The target is the phosphocarrier protein HPr from Eubacteriales.

Target sequence: MISRTVTVNNNYGLHARPATFFIQKANSYKSSIWVDKDERRVNAKSLLGVLSLGIEKGMEITLIADGEDESVALDGLAALIETGFNE

Starting minibinder sequence: SLAAREARREARRLFVAAEAAELAEHPELSPRIRRRLRRLARDARRGDPGFDPNRGLEFLIEVVEELQ

All structures and effects of sequence changes described here are computed predictions, not measurements.

Problem 1. The binder receives E58Y in helix 3 and Q68T at its tail. The starting design has no reliable placement on HPr, so the old contacts are unknown. True or false: these changes alter predicted binding very little.

Solution. False; predicted binding deteriorates, and the starting design remains the running best. The variant cannot be placed reliably either, so contacts offer no explanation.

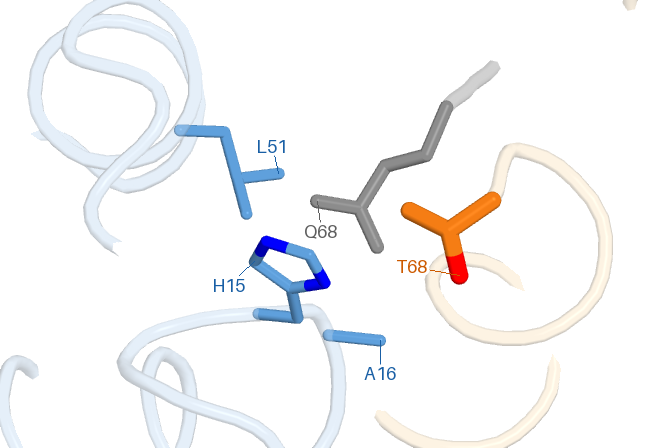
Q68T is shown near target H15, A16 and L51, with the old side chain gray, the new one orange and target residues blue. The close-ups each come from a single predicted structure, whose polar contacts are dashed; the discussion ignores those that don't recur across predictions.

Problem 2. Do F15L in helix 1 and L57T and E65Y in helix 3 make this binder stickier to the target?

Solution. No, it is predicted to be less sticky, and the changes are dropped. Its placement stays uncertain. Losing hydrophobic surface at binder positions 15 and 57 may hurt, but no change is tested alone.

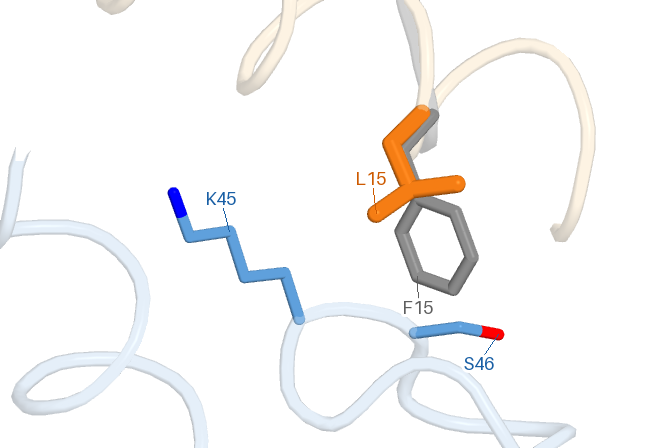
F15L is shown near target K45 and S46, with the old binder laid onto the new pose.

Problem 3. E19W in helix 1 and H26F in the following loop give the binder more hydrophobic rings. In the computational model, do they tighten or loosen the complex?

Solution. They loosen the modelled complex and are discarded. Extra aromatic surface at these sites is apparently not enough to settle the binder on HPr.

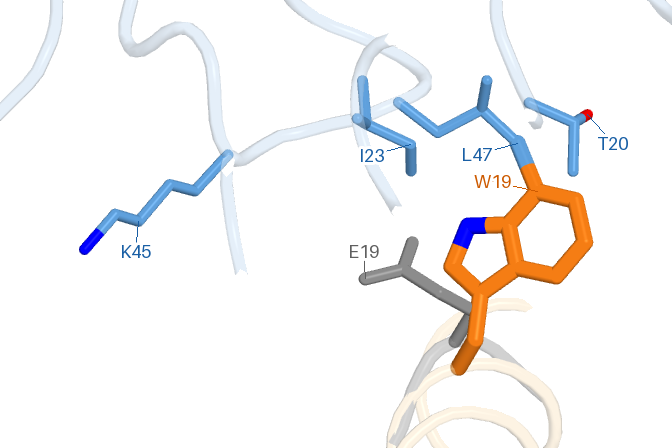
E19W is shown with target T20, I23, K45 and L47.

Problem 4. E58D shortens a side chain in binder helix 3 while keeping its negative charge. How would you describe its impact on binding?

Solution. Negative, most likely, according to the prediction, so E58 stays. Reach may matter here, though there is no dependable structure to confirm it.

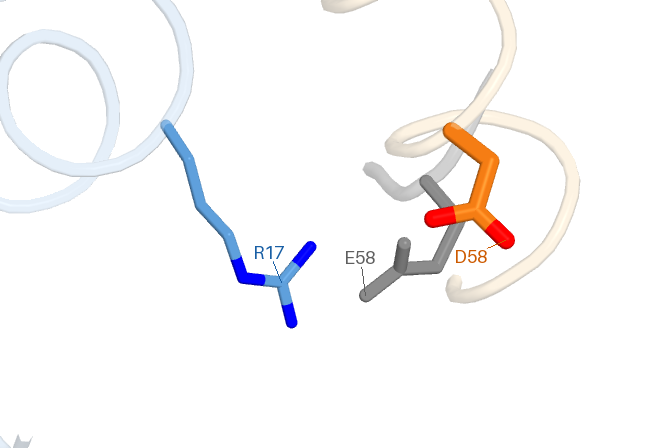
E58D is shown with target R17.

Problem 5. E65F replaces an acid in binder helix 3 with an aromatic ring. Does this variant retain less affinity than the running best?

Solution. Yes, it retains less predicted affinity, and the starting design stands. The docking remains unresolved, leaving the cause open.

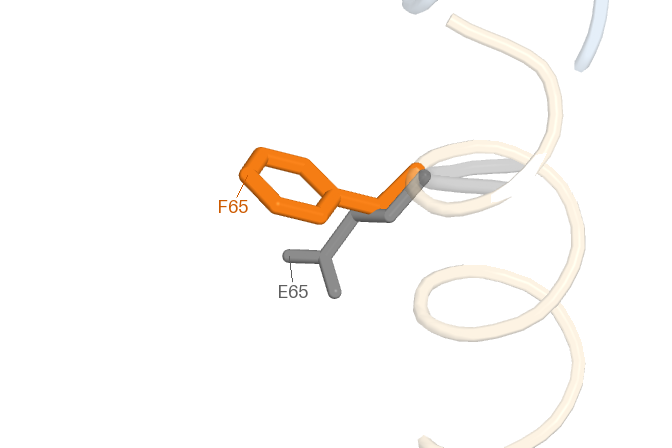
E65F is shown with the old binder laid onto the new pose and no target residue close enough to draw.

Problem 6. L57F and L67I replace leucines in binder helix 3 whose contacts are unknown. True or false: compared with the running best, they change predicted binding very little.

Solution. False; predicted binding improves, and both are carried forward. The binder now has a well-defined placement, with F57 against target T20, F21 and Q24, while I67 makes no lasting contact. The ring plausibly anchors the binder by covering this helical patch better than leucine, although I67 may help indirectly.

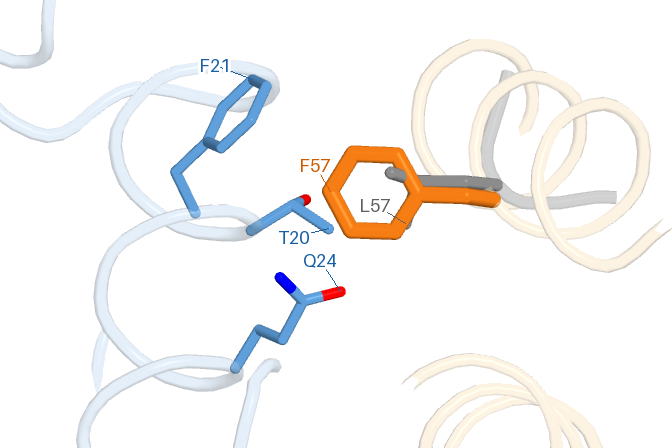
L57F is shown with target T20, F21 and Q24.

Problem 7. In binder helix 1, E19 rests on target I23 and hydrogen-bonds to the backbone of target L47, while E22 hydrogen-bonds to target S46. Binder F57 covers target T20, F21 and Q24. Do E19D, E22D and F57L make the binder stickier?

Solution. No, it is computed to be less sticky, and the changes are rejected. The placement becomes uncertain again. The shorter acids may miss their partners, and losing the ring may remove an anchor.

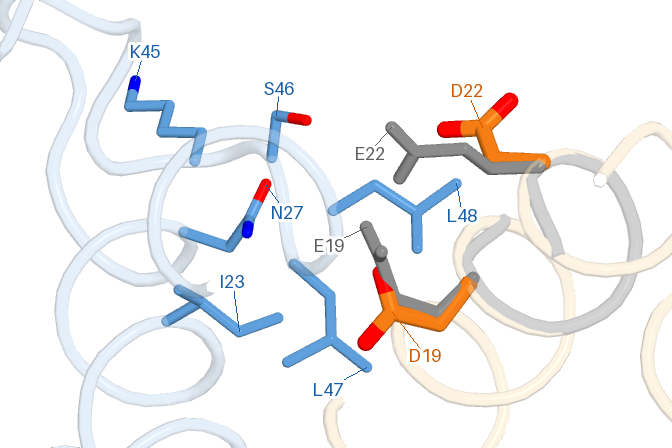
E19D and E22D are laid onto the earlier pose beside target I23, N27, K45, S46, L47 and L48.

Problem 8. Binder L60, in helix 3, has no consistent contact with HPr. Does L60F tighten or loosen the modelled complex?

Solution. It loosens the modelled complex greatly and is not adopted in this trial. No clear binding arrangement survives. The contacts do not explain why; perhaps this version of the binder cannot accommodate the ring.

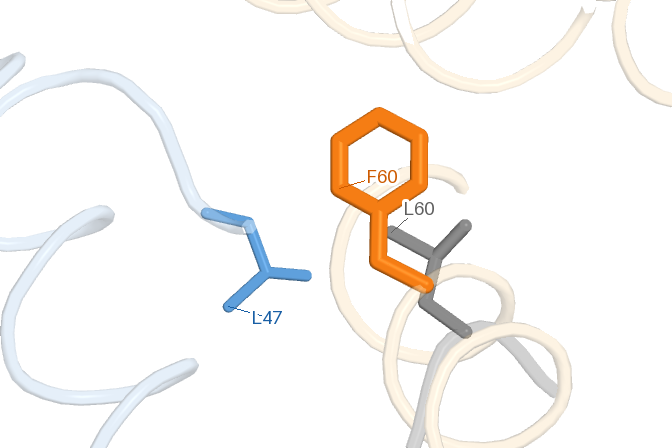
L60F is shown with target L47.

Problem 9. Binder F57 lies against target T20, F21 and Q24. How would you describe the impact of F57H on binding?

Solution. Most likely negative: predicted binding weakens, so F57 stays. The variant has no trustworthy placement. Histidine keeps a ring but is smaller and more polar, suggesting that the patch around target F21 favors a broad hydrophobic face.

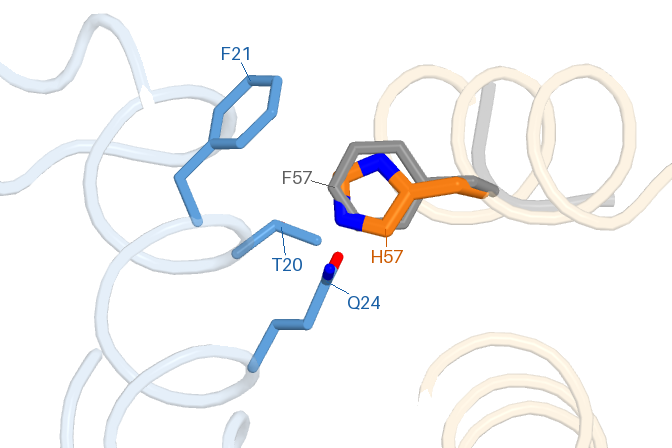
F57H is shown with target T20, F21 and Q24.

Problem 10. Binder F15 touches target T20, I23, Q24 and N27, and binder E22 hydrogen-bonds to target S46. In helix 3, binder V64 meets target A16, L47 and L51. Does the F15K, E22R and V64E variant retain less affinity than the running best?

Solution. Yes, it retains far less predicted affinity and is set aside. Its docking is unresolved. Burying charges where hydrophobic side chains sat is probably costly, though the charge reversal at binder position 22 may also contribute.

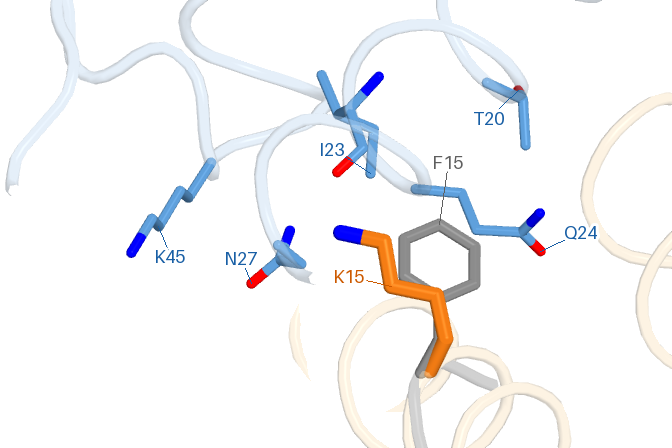
F15K is laid onto the earlier pose beside target T20, I23, Q24, N27 and K45.

Problem 11. In binder helix 3, E58 forms a salt bridge with target R17, and I61 leans on target R17 and T20. True or false: E58R and I61A change predicted binding very little.

Solution. False; predicted binding deteriorates sharply, and neither is kept. The binder loses its defined placement. Arginine may repel target R17, while alanine would cover less of that residue's aliphatic stem. The trial cannot separate these effects.

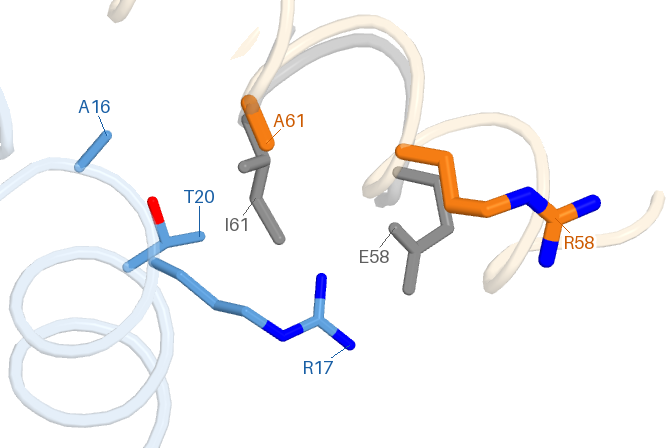
I61A and E58R are laid onto the earlier pose beside target A16, R17 and T20.

Problem 12. Binder R8, in helix 1, has no regular partner on HPr. Binder F15 contacts target T20, I23, Q24 and N27, and binder H26 rests on target L48. Do R8N, F15M and H26A make the binder stickier?

Solution. No, it is expected to be less sticky, so the running best stands. The variant's position on HPr is uncertain. Flexible methionine and small alanine may be poor substitutes for flat rings, and asparagine may weaken the helix.

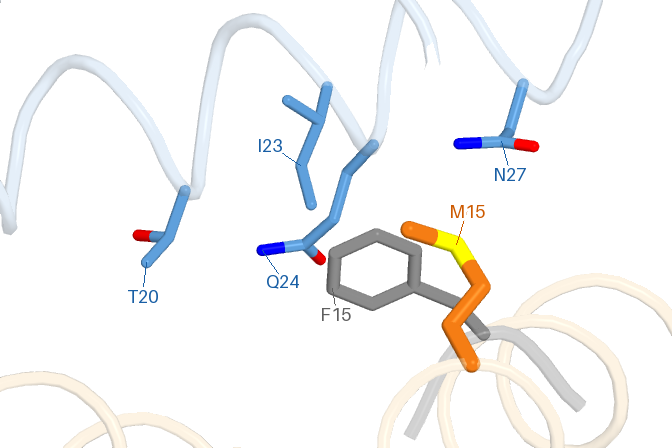
F15M is shown with target T20, I23, Q24 and N27.

Problem 13. Binder L29, in the loop after helix 1, makes no persistent target contact. In the computational model, does L29F tighten or loosen the complex?

Solution. It tightens the modelled complex greatly and joins the running best. F29 reaches target L48, and binder I61 gains contact with target A16. Meanwhile, binder F15 leaves target N27, and the hydrogen bonds from binder E19 and E22 to target L47 and S46 disappear. Covering the hydrophobic L48 with a larger side chain seems to outweigh those losses.

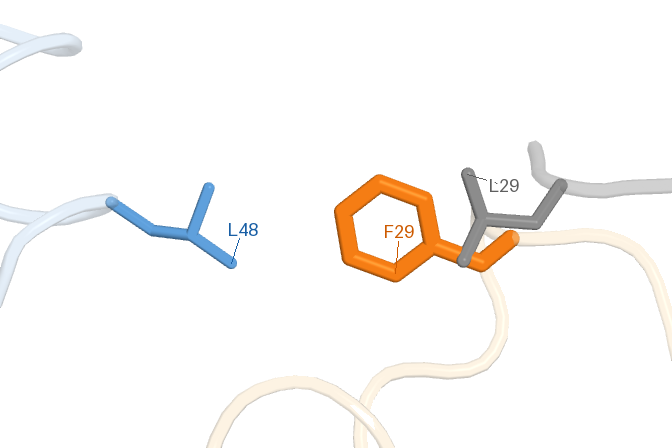
L29F is shown with target L48.

Problem 14. Binder R12, in helix 1, hydrogen-bonds to target Q24. Binder H26 touches target L48, and binder I61 sits against target A16, R17 and T20. How would you describe the impact of R12W, H26D and I61A?

Solution. Strongly negative, the prediction suggests, and all are dropped. No reliable arrangement emerges. A lost hydrogen bond, a charge beside target L48 and a gap at binder position 61 are each plausible causes.

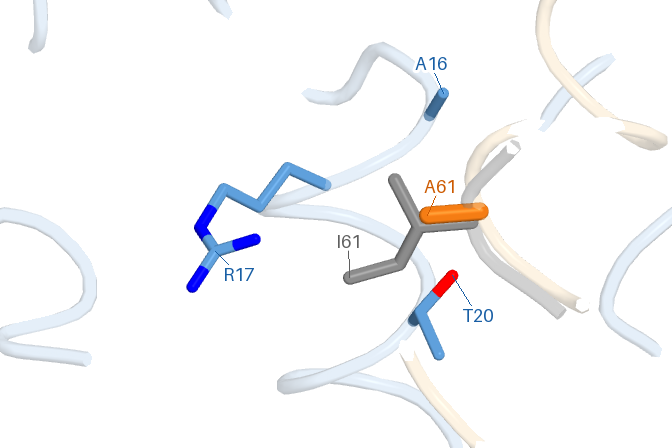
I61A is laid onto the earlier pose beside target A16, R17 and T20.

Problem 15. Binder E22 in helix 1, F51 in a loop and L60 in helix 3 currently lack stable target contacts. Does the E22K, F51Y and L60F variant retain less affinity than the running best?

Solution. No, it holds more predicted affinity and becomes the running best. F60 settles against target T20 and L47, K22 grazes target K45, and Y51 has no steady partner. Binder R12 loses its hydrogen bond to target Q24, while binder I61 and V64 release target A16 and L51, respectively.

The new ring's packing may explain the gain, yet L60F alone fares far worse in trial 8. Its value appears to depend on context, whether binder F29, the accompanying changes or both.

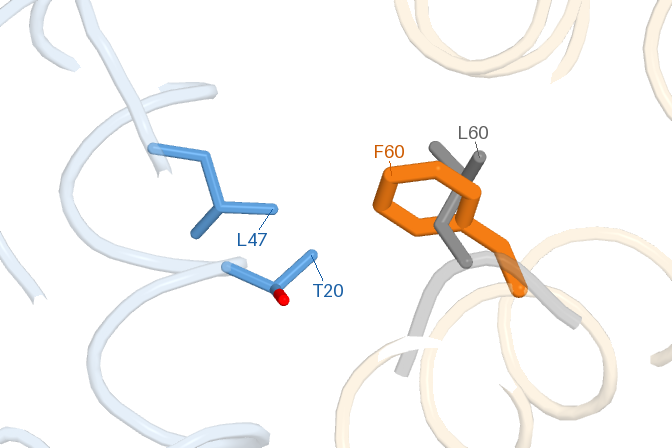
L60F is shown with target T20 and L47.

Problem 16. Binder I61 presses against target R17 and T20. True or false: compared with the running best, I61E changes predicted binding very little.

Solution. False; predicted binding deteriorates severely, so I61 stays. The variant cannot be docked with confidence. Although an acid might seem suited to target R17, this position probably needs nonpolar bulk against the arginine's stem and the nearby threonine.

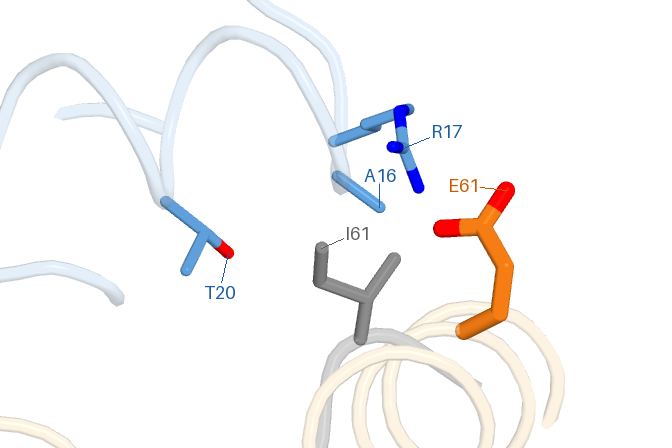
I61E is laid onto the earlier pose beside target A16, R17 and T20.

Problem 17. Binder loop residue E28 brushes target L48, binder E58 pairs with target R17, and binder I61 contacts target R17 and T20. Do E28A, E58N and I61K make the binder stickier?

Solution. No, it is predicted to be far less sticky, and the changes are discarded. The binder shifts: K61 lands on target L48, while A28 and N58 have no lasting contacts. Binder E19, F57 and F60 lose target I23, Q24 and T20, respectively. Removing the salt bridge while adding a positive charge near target R17 plausibly drives the move.

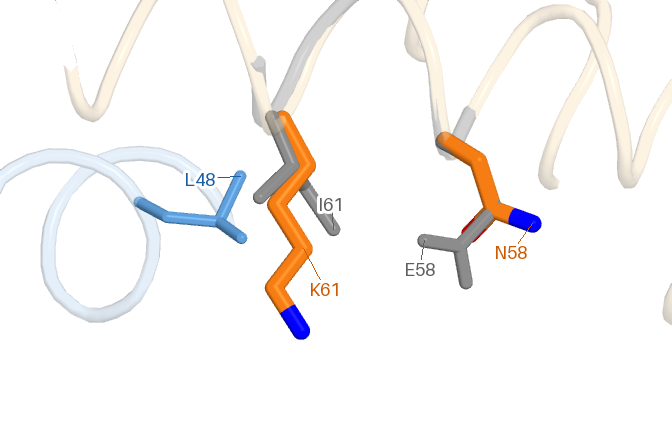
I61K and E58N are shown with target L48, with the old binder laid onto the new pose.

Problem 18. Binder F57 covers target T20, F21 and Q24, and binder F60 meets target T20 and L47. Do F57L and F60L tighten or loosen the modelled complex?

Solution. They loosen the modelled complex, so both phenylalanines stay. L57 keeps only target F21, and L60 merely skims target T20, which binder F15 no longer touches. Binder R12 regains its hydrogen bond to target Q24, and binder I61 picks up target F21, but these gains apparently cannot offset the thinner packing around T20.

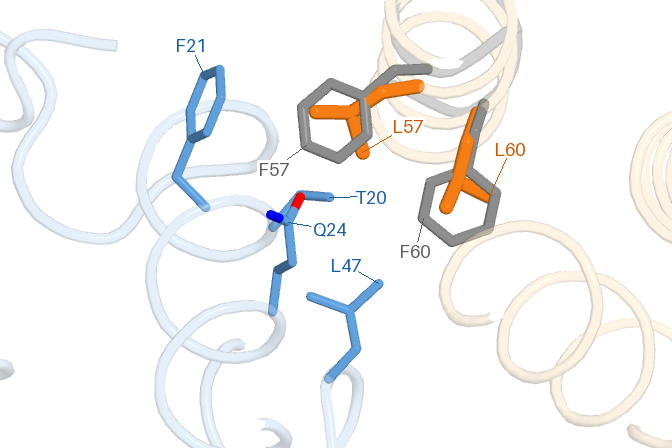
F57L and F60L are shown with target T20, F21, Q24 and L47.

The overall best design comes from trial 15. It carries E22K, L29F, F51Y, L57F, L60F and L67I, has a confidently modelled interface, and is predicted to bind far better than the start.

Final sequence: SLAAREARREARRLFVAAEAAKLAEHPEFSPRIRRRLRRLARDARRGDPGYDPNRGFEFFIEVVEEIQ

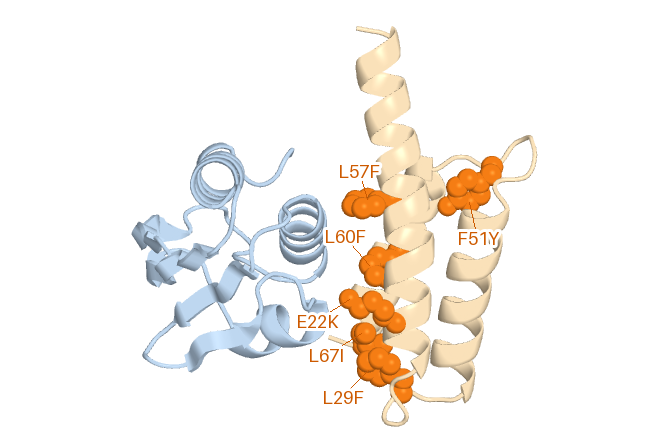
The final complex is shown with the target pale blue, the binder pale orange and side chains that differ from the start as orange spheres.

The predictions favor hydrophobic coverage of HPr's helical face. Phenylalanine suits binder position 57, against target T20, F21 and Q24, and position 29, which joins binder L23 and H26 around target L48. Single changes support both choices. Binder F15, over target T20, I23 and Q24, and V64, against target A16 and L47, also appear useful, though they are tested only in combinations. Binder F60 spans target T20 and L47, but is favored only in a suitable sequence context.

Around target R17, the predictions favor glutamate at binder position 58 for the salt bridge and nonpolar isoleucine at 61 for packing. Binder E19 adds contact with target I23 and binder E65 with target A16, while binder Q68 touches target H15 and hydrogen-bonds to the A16 backbone. The predictions argue against shrinking the interface rings, putting charges into hydrophobic contacts, and shortening or reversing the acid that faces target R17.